The target was an FkbM family methyltransferase from Alphaproteobacteria. Its site combined an exposed β-strand, the helix beside it and loops bearing hydrophobic side chains. Every structure and binding outcome described here was predicted by computation, and none was measured.

Target sequence: MTHALDYIRAHFREGPRSGIVHVGASSGQEVEDYKAAGTRPVVLIEPLPGPYAQLVETIAGEPGFYPLQACCDAVGNRDVDFHVASNDGMSSSYLRPSGHLAAAASVTFDETVRVTTTTLDALLADLRRQHDLPAAFPDYLTLDTQGAEKEVLLGARETLRTVNYIWLEVSFGGLYEGDTGLYEMIDFLRGQGFDIYNLVMMRSWGDALFIRSGLFPPLGR

Starting minibinder, 89 residues: MRGFERFGKNEILVLNNLERSAKEGGEDFIEITNEDFEELAKEVDVEEFEKEVEELSEEVKDKDDEEAKLLLKIFQSALNIFKGIEERR

Here is the predicted structure of the unmutated complex.
Amino acid sequence: MTHALDYIRAHFREGPRSGIVHVGASSGQEVEDYKAAGTRPVVLIEPLPGPYAQLVETIAGEPGFYPLQACCDAVGNRDVDFHVASNDGMSSSYLRPSGHLAAAASVTFDETVRVTTTTLDALLADLRRQHDLPAAFPDYLTLDTQGAEKEVLLGARETLRTVNYIWLEVSFGGLYEGDTGLYEMIDFLRGQGFDIYNLVMMRSWGDALFIRSGLFPPLGR
Amino acid sequence: MRGFERFGKNEILVLNNLERSAKEGGEDFIEITNEDFEELAKEVDVEEFEKEVEELSEEVKDKDDEEAKLLLKIFQSALNIFKGIEERR
């Protein structure tokens, strides 16, 4: 399933509509899907210089699309080393990869890139000072940060207030040192007012849709 | 049934509903919807399932059995899902 928005709209006719935040956008593989969906604003965040430059080129100045170069974490102003994967950076993370990840994905981690962290809340607050974004922005958050998803969420307390739909990459854990496995993520997000609605797994990783608990259909007919 | 002696009734219910291998290295593609979770939750005794998961956790904690450890993570995830469903009821 390559279009989380299409899935969400099939089950929740009224959303998402107040905008998209995508953390870990890489080179912008989803940009055309977001253009076709028509939901705006769209904020796409990538920490690595190469993929970020490609992201900007892919967006090509599309109105309502905001590429940001940043490394989202639970705390800002922390210097970290990103471990760059041989698969064009697709498995890159500031968490140290395990040997199981290298074998499972048939990739190597030969390079590091030094970055300084920010929180998603601080990043979006700065964007709001520069642009007139809707008060209800965002209602859709997607995370693909290769094991750092919980850290991003910990830095997103204000951002989460308007979010109704979280689409994120999940795993059973152990792909990156210190990563958060699926059962911990389910428990953590339940504490934040979100419950899992859909799970798609391929081998030991996949994607999950979490939605704000009040959006679940009533039990029974 | 050699494998089934390892798992309790509710763990077997969860395994039977996955349809595909959840083991690392498989090429299986599994989609589980909210309706699937809610339907399964009707069959699972959550209190009993939690005890079964605790017993498996204790059984494998000091062993080098990666398959059992992966299954434990799957069951822990399912348990947390069922608890969320109960809280919404």

In the starting design, binder Ile30, Ile32 and Asn34 paired backbone to backbone with target Met201, Leu199 and Tyr197. The binder's second helix placed Phe37 against target Ile196 and Glu38 against target Leu219. Its fourth helix ran across target Phe172, Tyr183 and Ile186, ending in salt bridges from Glu87 to target Arg190 and from Arg88 to target Asp195. Each mutant was made from, and compared with, the best design at that point, called the parent.

## Mutant 1: R88Q, R89L

Together, R88Q and R89L were predicted to be very damaging. At the binder's C-terminus, Arg88 had formed the salt bridge with target Asp195 and rested on target Phe216, while Arg89 had touched target Leu219. The mutant could not be placed reliably on the target. Losing the charge pair was a plausible cause, though the substitutions were not separated.

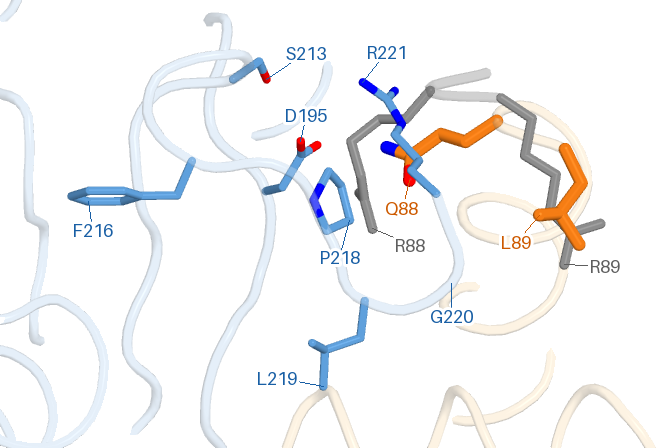
R88Q and R89L near target Asp195, Phe216 and Leu219, with old side chains in gray, new ones in orange and target residues in blue. These views use one predicted model apiece and draw its polar contacts as dashes; some don't hold up in repeat predictions, and the text doesn't count them.

## Mutant 2: E31K

E31K made the design far less likely to bind, by the model. Glu31 had lain against target Val200, in the middle of the binder's pairing strand. With lysine there was no trustworthy arrangement of the complex to inspect, but the result suggested that positive charge suited this spot poorly.

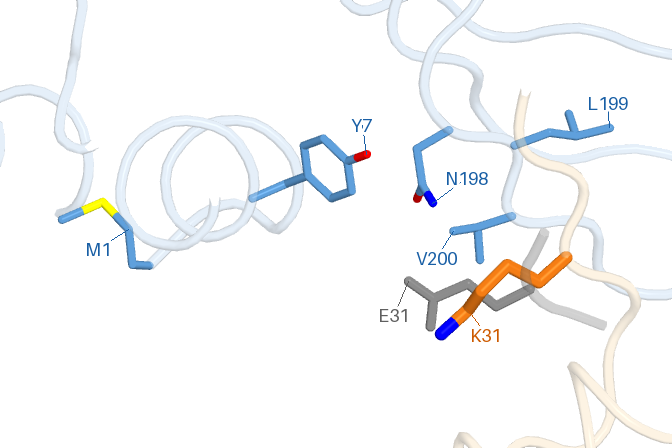
E31K beside target Tyr7, Asn198 and Val200.

## Mutant 3: N80A

N80A was predicted to be helpful, and this mutant became the parent. Asn80, in the binder's fourth helix, had touched target Ile186 and hydrogen-bonded to the backbone of target Tyr183. Alanine gave up that bond but packed against both residues, and its backbone still bonded to target Arg190. Binder Arg89 lost contact with target Leu219. A small, helix-favoring side chain probably fitted this largely nonpolar patch better.

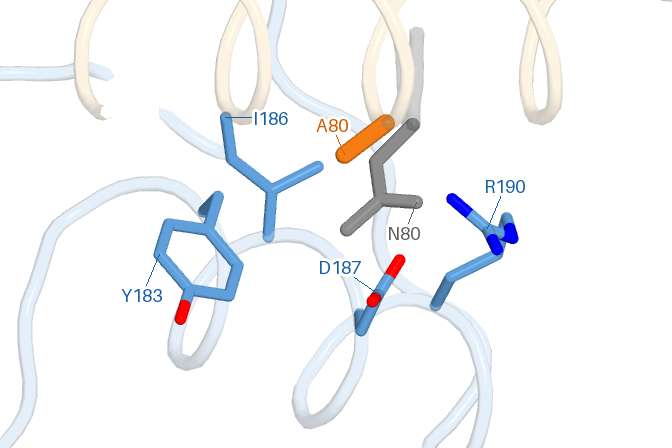
N80A among target Tyr183, Ile186, Asp187 and Arg190.

## Mutant 4: S21I

The S21I mutant ranked better and was carried forward. Position 21, in the binder's first helix, made no persistent contact with the target as either serine or isoleucine. The contacts did not explain the gain, which may have arisen within the binder's own fold.

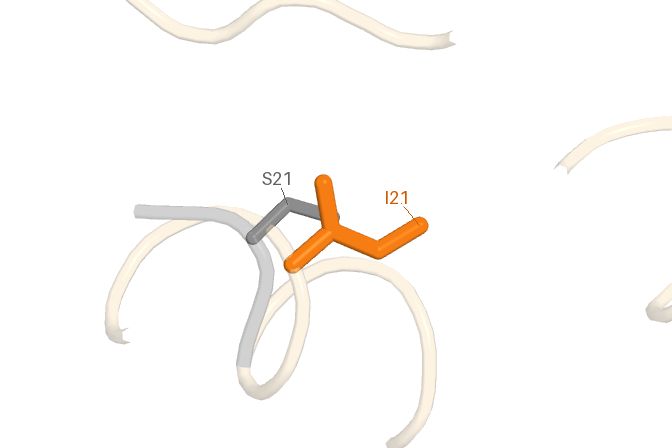
S21I, with no target residue near enough to be drawn.

## Mutant 5: E31H, E38K, R89Q

Combining E31H, E38K and R89Q was predicted to destabilize the complex greatly. His31 kept the parent's hydrogen bond to target Asn198 and its contact with Val200, but no longer packed against Asn198. Binder Glu38 and Arg89 both touched target Leu219 in this parent, whereas Lys38 only grazed target Pro218 and Gln89 had no lasting partner.

Binder Asn34 and Phe37 also lost their contacts with target Phe216 and Ile196, and binder Ser77 its hydrogen bond to target Tyr183. The damage could not be assigned to one substitution.

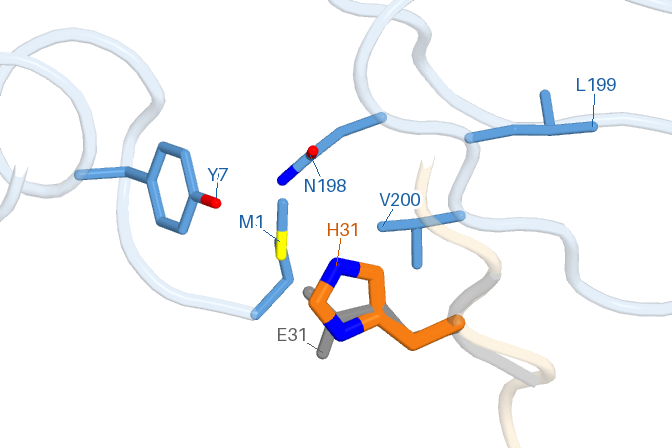
E31H beside target Asn198, Leu199 and Val200.

## Mutant 6: Q76F

Q76F was predicted to be harmful. Both glutamine and phenylalanine reached from the binder's fourth helix to target Tyr183, so the ring gained no new partner, and binder Glu31 stopped packing against target Asn198. Two aromatic rings can pack well, but proximity alone apparently brought no benefit here.

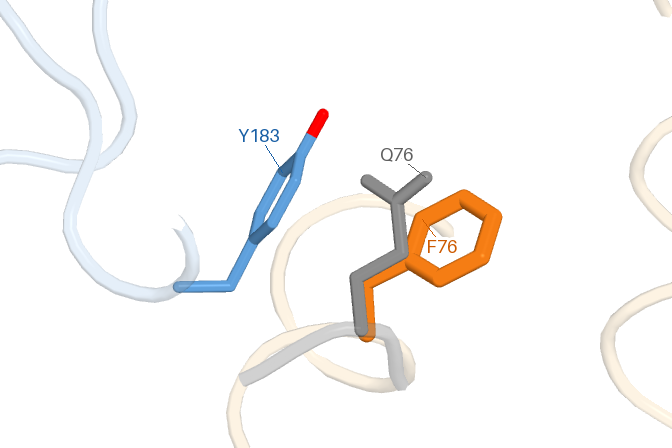
Q76F next to target Tyr183.

## Mutant 7: R88H, R89Q

With R88H and R89Q, the design ranked far worse. His88 still touched target Asp195, but a hydrogen bond replaced the salt bridge, and arginine's contacts with target Ser213 and Phe216 disappeared. Gln89 bonded to target Arg221 instead of resting on Leu219. Elsewhere, binder Asn34 lost target Phe216, while binder Glu31 gained a hydrogen bond to target His3. The new polar contacts seemed a poor exchange for the arginines' charge and reach.

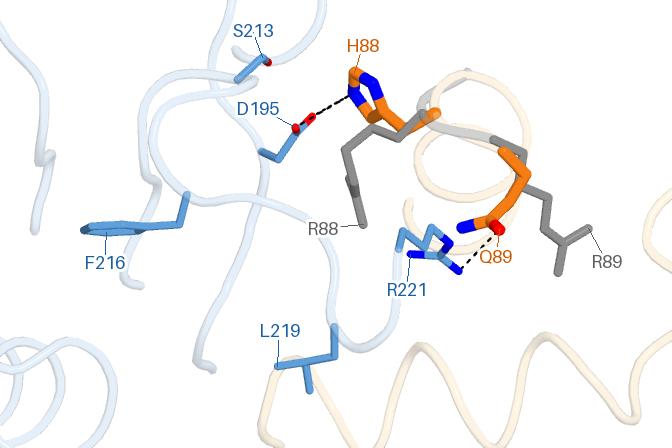
R88H and R89Q near target Asp195, Phe216, Leu219 and Arg221.

## Mutant 8: E38R

On its own, E38R was predicted to be highly damaging. Glu38, in the binder's second helix, had leaned on target Leu219, but arginine found no stable contact. Binder Lys73 and Ser77 lost their hydrogen bonds to the target backbone, and binder Glu31 its packing against target Asn198. As with lysine earlier, a long, positive side chain failed to hold Leu219, and the distant losses suggested a shift in how the binder sat.

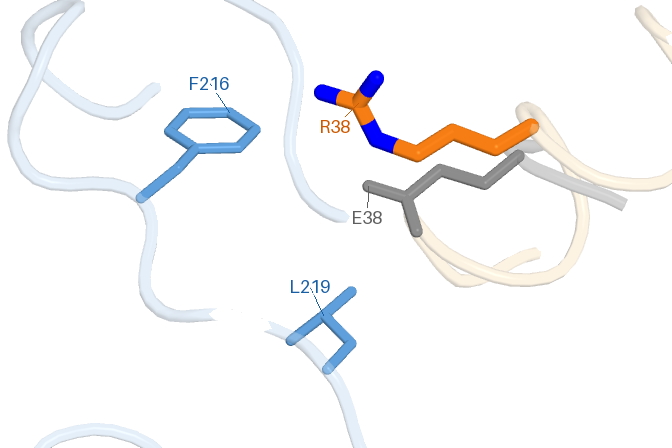
E38R near target Phe216 and Leu219.

## Mutant 9: F29Y, I30W

The pair F29Y and I30W left the design less likely to bind, by the model. Phe29, in the loop before the binder's strand, had covered target Val200 and Met202, while tyrosine only brushed Met201 and Met202. Trp30 kept the backbone pairing with target Met201 and added packing against it. The loss at position 29 may have outweighed that addition, or tryptophan's bulk may itself have been a burden.

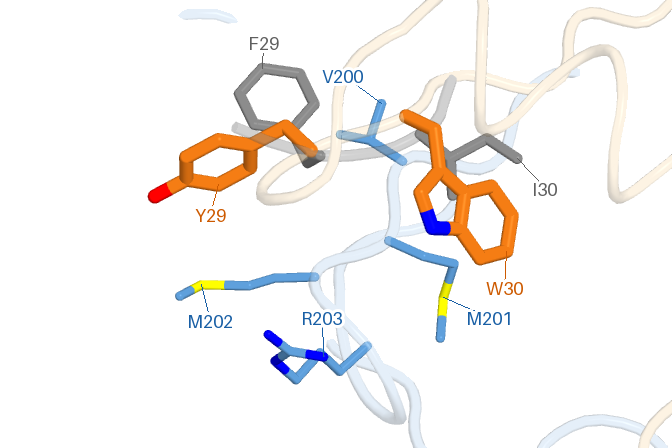
F29Y and I30W alongside target Val200, Met201 and Met202.

## Mutant 10: I30V, Q76K, S77A

As a set, I30V, Q76K and S77A were predicted to be tolerated, ranking about level with the parent, which was retained. Val30 preserved the backbone bond to target Met201, and Lys76 still lay against target Tyr183. Ala77 kept serine's packing against target Leu182 and Tyr183 without its hydrogen bond to the Tyr183 backbone. That bond appeared dispensable, unless the other substitutions compensated.

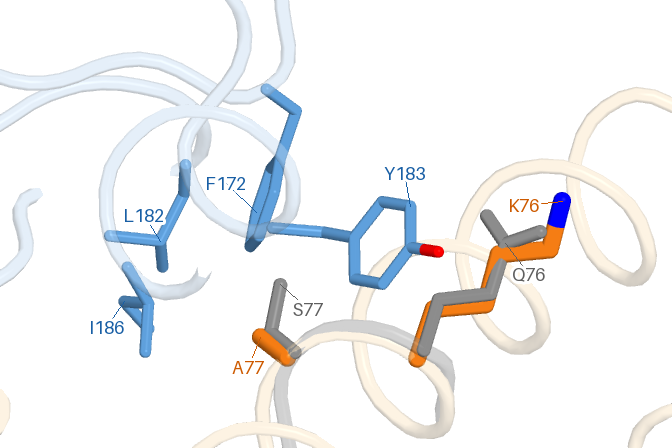
S77A and Q76K near target Phe172, Leu182, Tyr183 and Ile186.

## Mutant 11: E27D, F49Y, Q76K

The combination of E27D, F49Y and Q76K was predicted to be advantageous, and all three passed into the parent. Binder positions 27, in a loop, and 49, in the third helix, had no sustained target contact before or after. Lys76 packed against target Tyr183 as glutamine had, and binder Lys83 gained a contact with target Arg190. Lysine's methylene chain can lie along an aromatic ring, but no substitution could be credited individually.

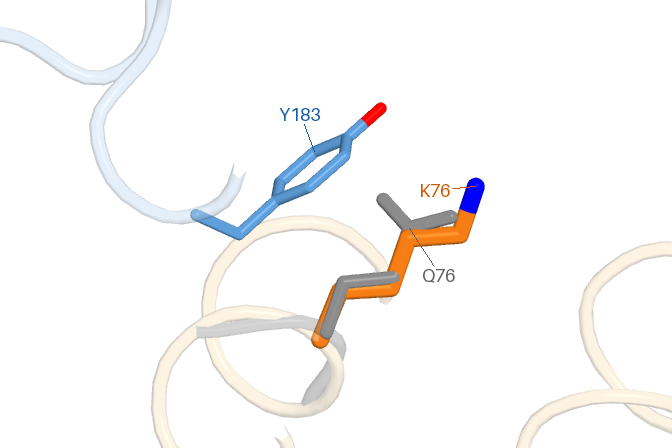
Q76K next to target Tyr183.

## Mutant 12: E35K, R88Q

Introducing E35K with R88Q was predicted to be very harmful. Position 35, in the binder's second helix, engaged the target in neither form. Gln88 hydrogen-bonded to target Asp195 but lost the salt bridge and the packing against Asp195 and Phe216. Other packing against target Phe216 and Arg190 also fell away, despite new contacts with target Gly173 and Tyr183. Every mutant lacking Arg88 fared badly, which implicated that residue, although it was never changed alone.

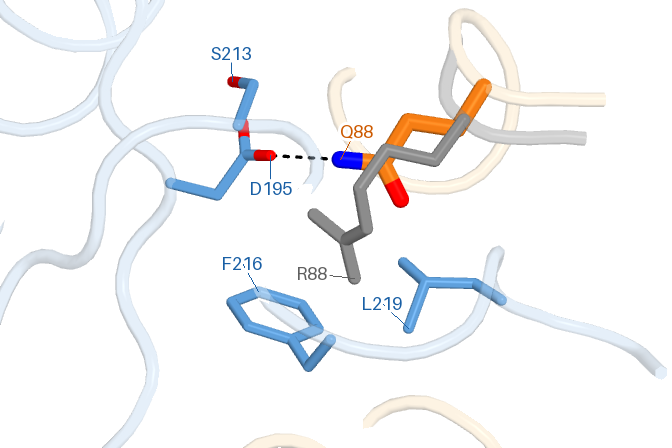
R88Q near target Asp195, Ser213 and Phe216.

## Mutant 13: R6N

R6N was predicted to be harmless but brought no clear gain, so it was not kept. Neither side chain at this binder loop position held a contact with the target. New contacts from binder Lys73 to target Gly173 and from binder Arg88 to target Ser213 made no evident difference.

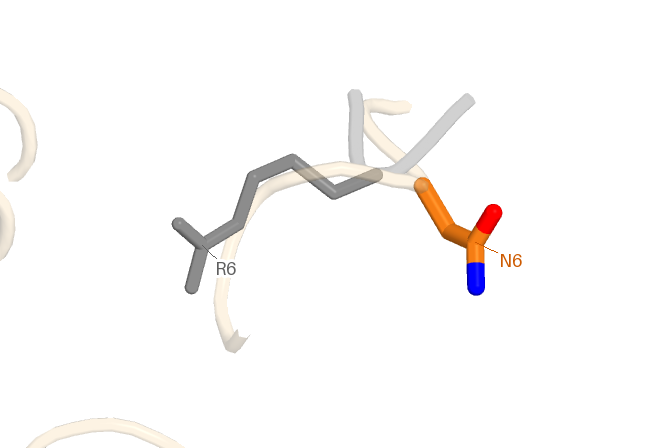
R6N, with no target residue close enough to appear.

## Mutant 14: E31R, E87P

The mutant carrying E31R and E87P ranked far worse. Glu31 had hydrogen-bonded to target Asn198 and touched Val200, and Glu87 had paired with target Arg190. No dependable binding geometry emerged afterward. Either change could have been responsible: arginine repeated the charge reversal at position 31, while proline removed a salt bridge and tends to break helices.

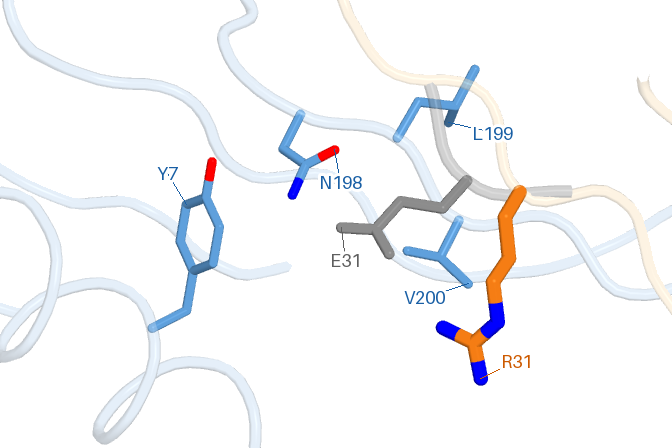
E31R beside target Tyr7, Asn198 and Val200.

## Mutant 15: I30K

I30K was predicted to destabilize the complex severely. The backbone bond to target Met201 survived, but binder Phe37 lost target Ile196, and binder Lys83 and Glu87 stopped packing against target Arg190. The local contacts did not explain this. Since valine had been tolerated in combination, a β-branched hydrophobic residue may have helped to support the binder's strand.

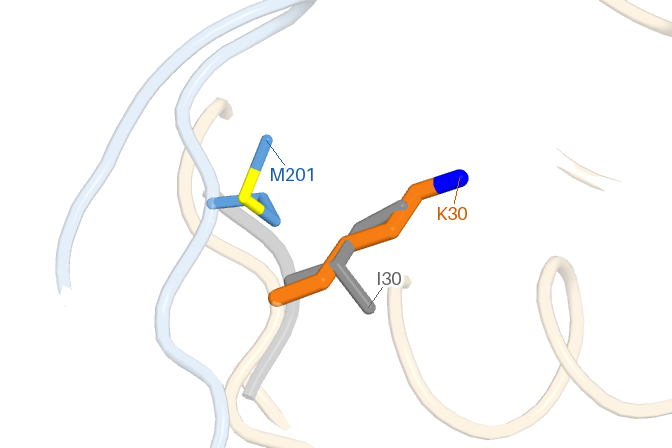
I30K next to target Met201.

## Mutant 16: F37M, E38L

F37M and E38L together were predicted to stabilize the complex, and both were kept. In the binder's second helix, Met37 retained phenylalanine's contact with target Ile196 and also reached Asn198, while Leu38 took over glutamate's place against target Leu219. Binder Ile32 gained packing against target Leu199, as did binder Ala80 against target Tyr183. Methionine's flexibility and the hydrophobic match between two leucines were both plausible contributors.

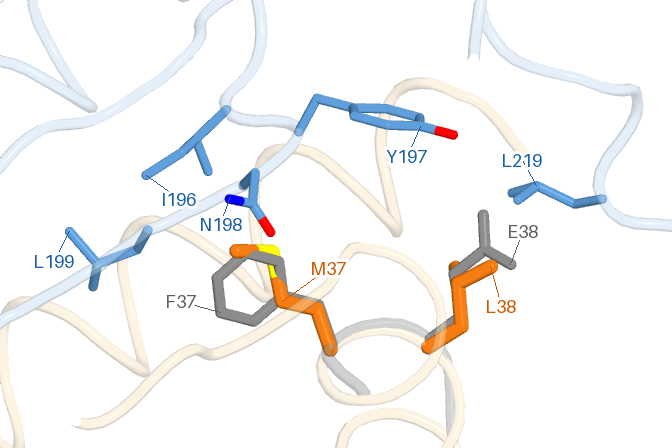
F37M and E38L near target Ile196, Asn198 and Leu219.

## Mutant 17: E87K

After E87K, binding was less likely, by the model. The salt bridge from the binder's fourth helix to target Arg190 gave way to two neighboring positive charges, which presumably repelled each other. Binder Lys83 lost Arg190, Asn34 lost target Phe216, and Lys73 lost its hydrogen bond to target Phe172. A new bond from binder Glu31 to target His3 did not make up the difference.

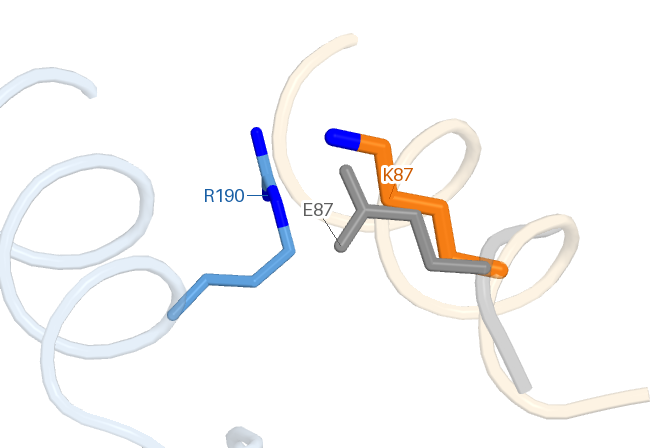
E87K next to target Arg190.

## Mutant 18: S77P

S77P was predicted to be strongly damaging. Proline touched target Leu182 and Tyr183 just as serine had, but binder Leu70 and Ile74 came away from target Phe172, and binder Lys73 lost its hydrogen bond to that residue's backbone. Lacking an amide hydrogen, proline probably distorted the fourth helix and displaced the preceding turns.

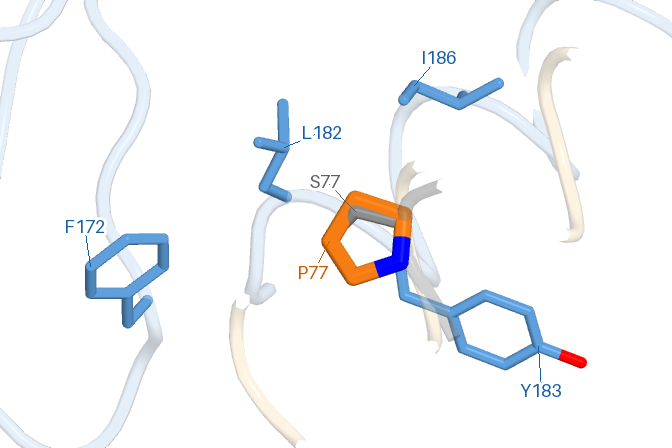
S77P among target Phe172, Leu182, Tyr183 and Ile186.

## The final design

Mutant 16 was the best overall and ranked far better than the starting design, with a confidently predicted interface. It carried S21I, E27D, F37M, E38L, F49Y, Q76K and N80A.

Final sequence: MRGFERFGKNEILVLNNLERIAKEGGDDFIEITNEDMLELAKEVDVEEYEKEVEELSEEVKDKDDEEAKLLLKIFKSALAIFKGIEERR

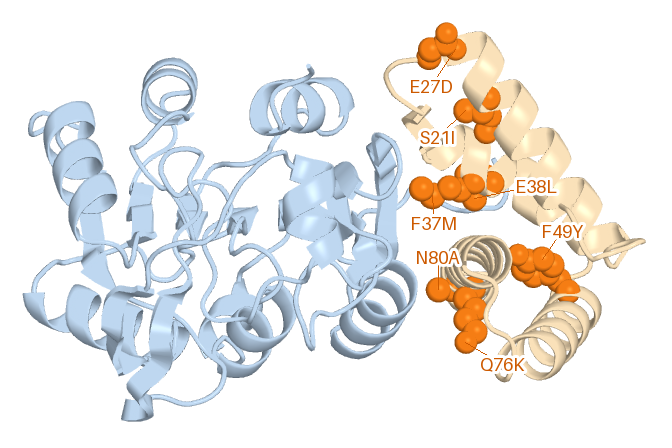
The whole final complex, with the target in pale blue, the binder in pale orange and side chains that differ from the start as orange spheres.

## What the predictions favored

The predictions favored a binder whose positions 30, 32 and 34 paired with the backbone of the target's strand from Tyr197 to Met201. That segment did best with phenylalanine at 29, a β-branched hydrophobic residue at 30, and glutamate at 31 facing target Asn198. Methionine and leucine at binder positions 37 and 38 were the preferred pair against target Ile196 and Leu219.

Along the binder's fourth helix, the favored arrangement set Leu70, Lys73 and Ile74 around target Phe172, lysine or glutamine at 76, small residues at 77 and 80 against the target's helix, and Ile81 against target Ile186 and Ile196. It ended in complementary charges, with Glu87 opposite target Arg190 and Arg88 opposite target Asp195.

The predictions disfavored positive charge at binder positions 30, 31, 38 and 87, phenylalanine at 76, larger aromatics at 29 and 30 together, proline in the fourth helix, and every combination that removed Arg88.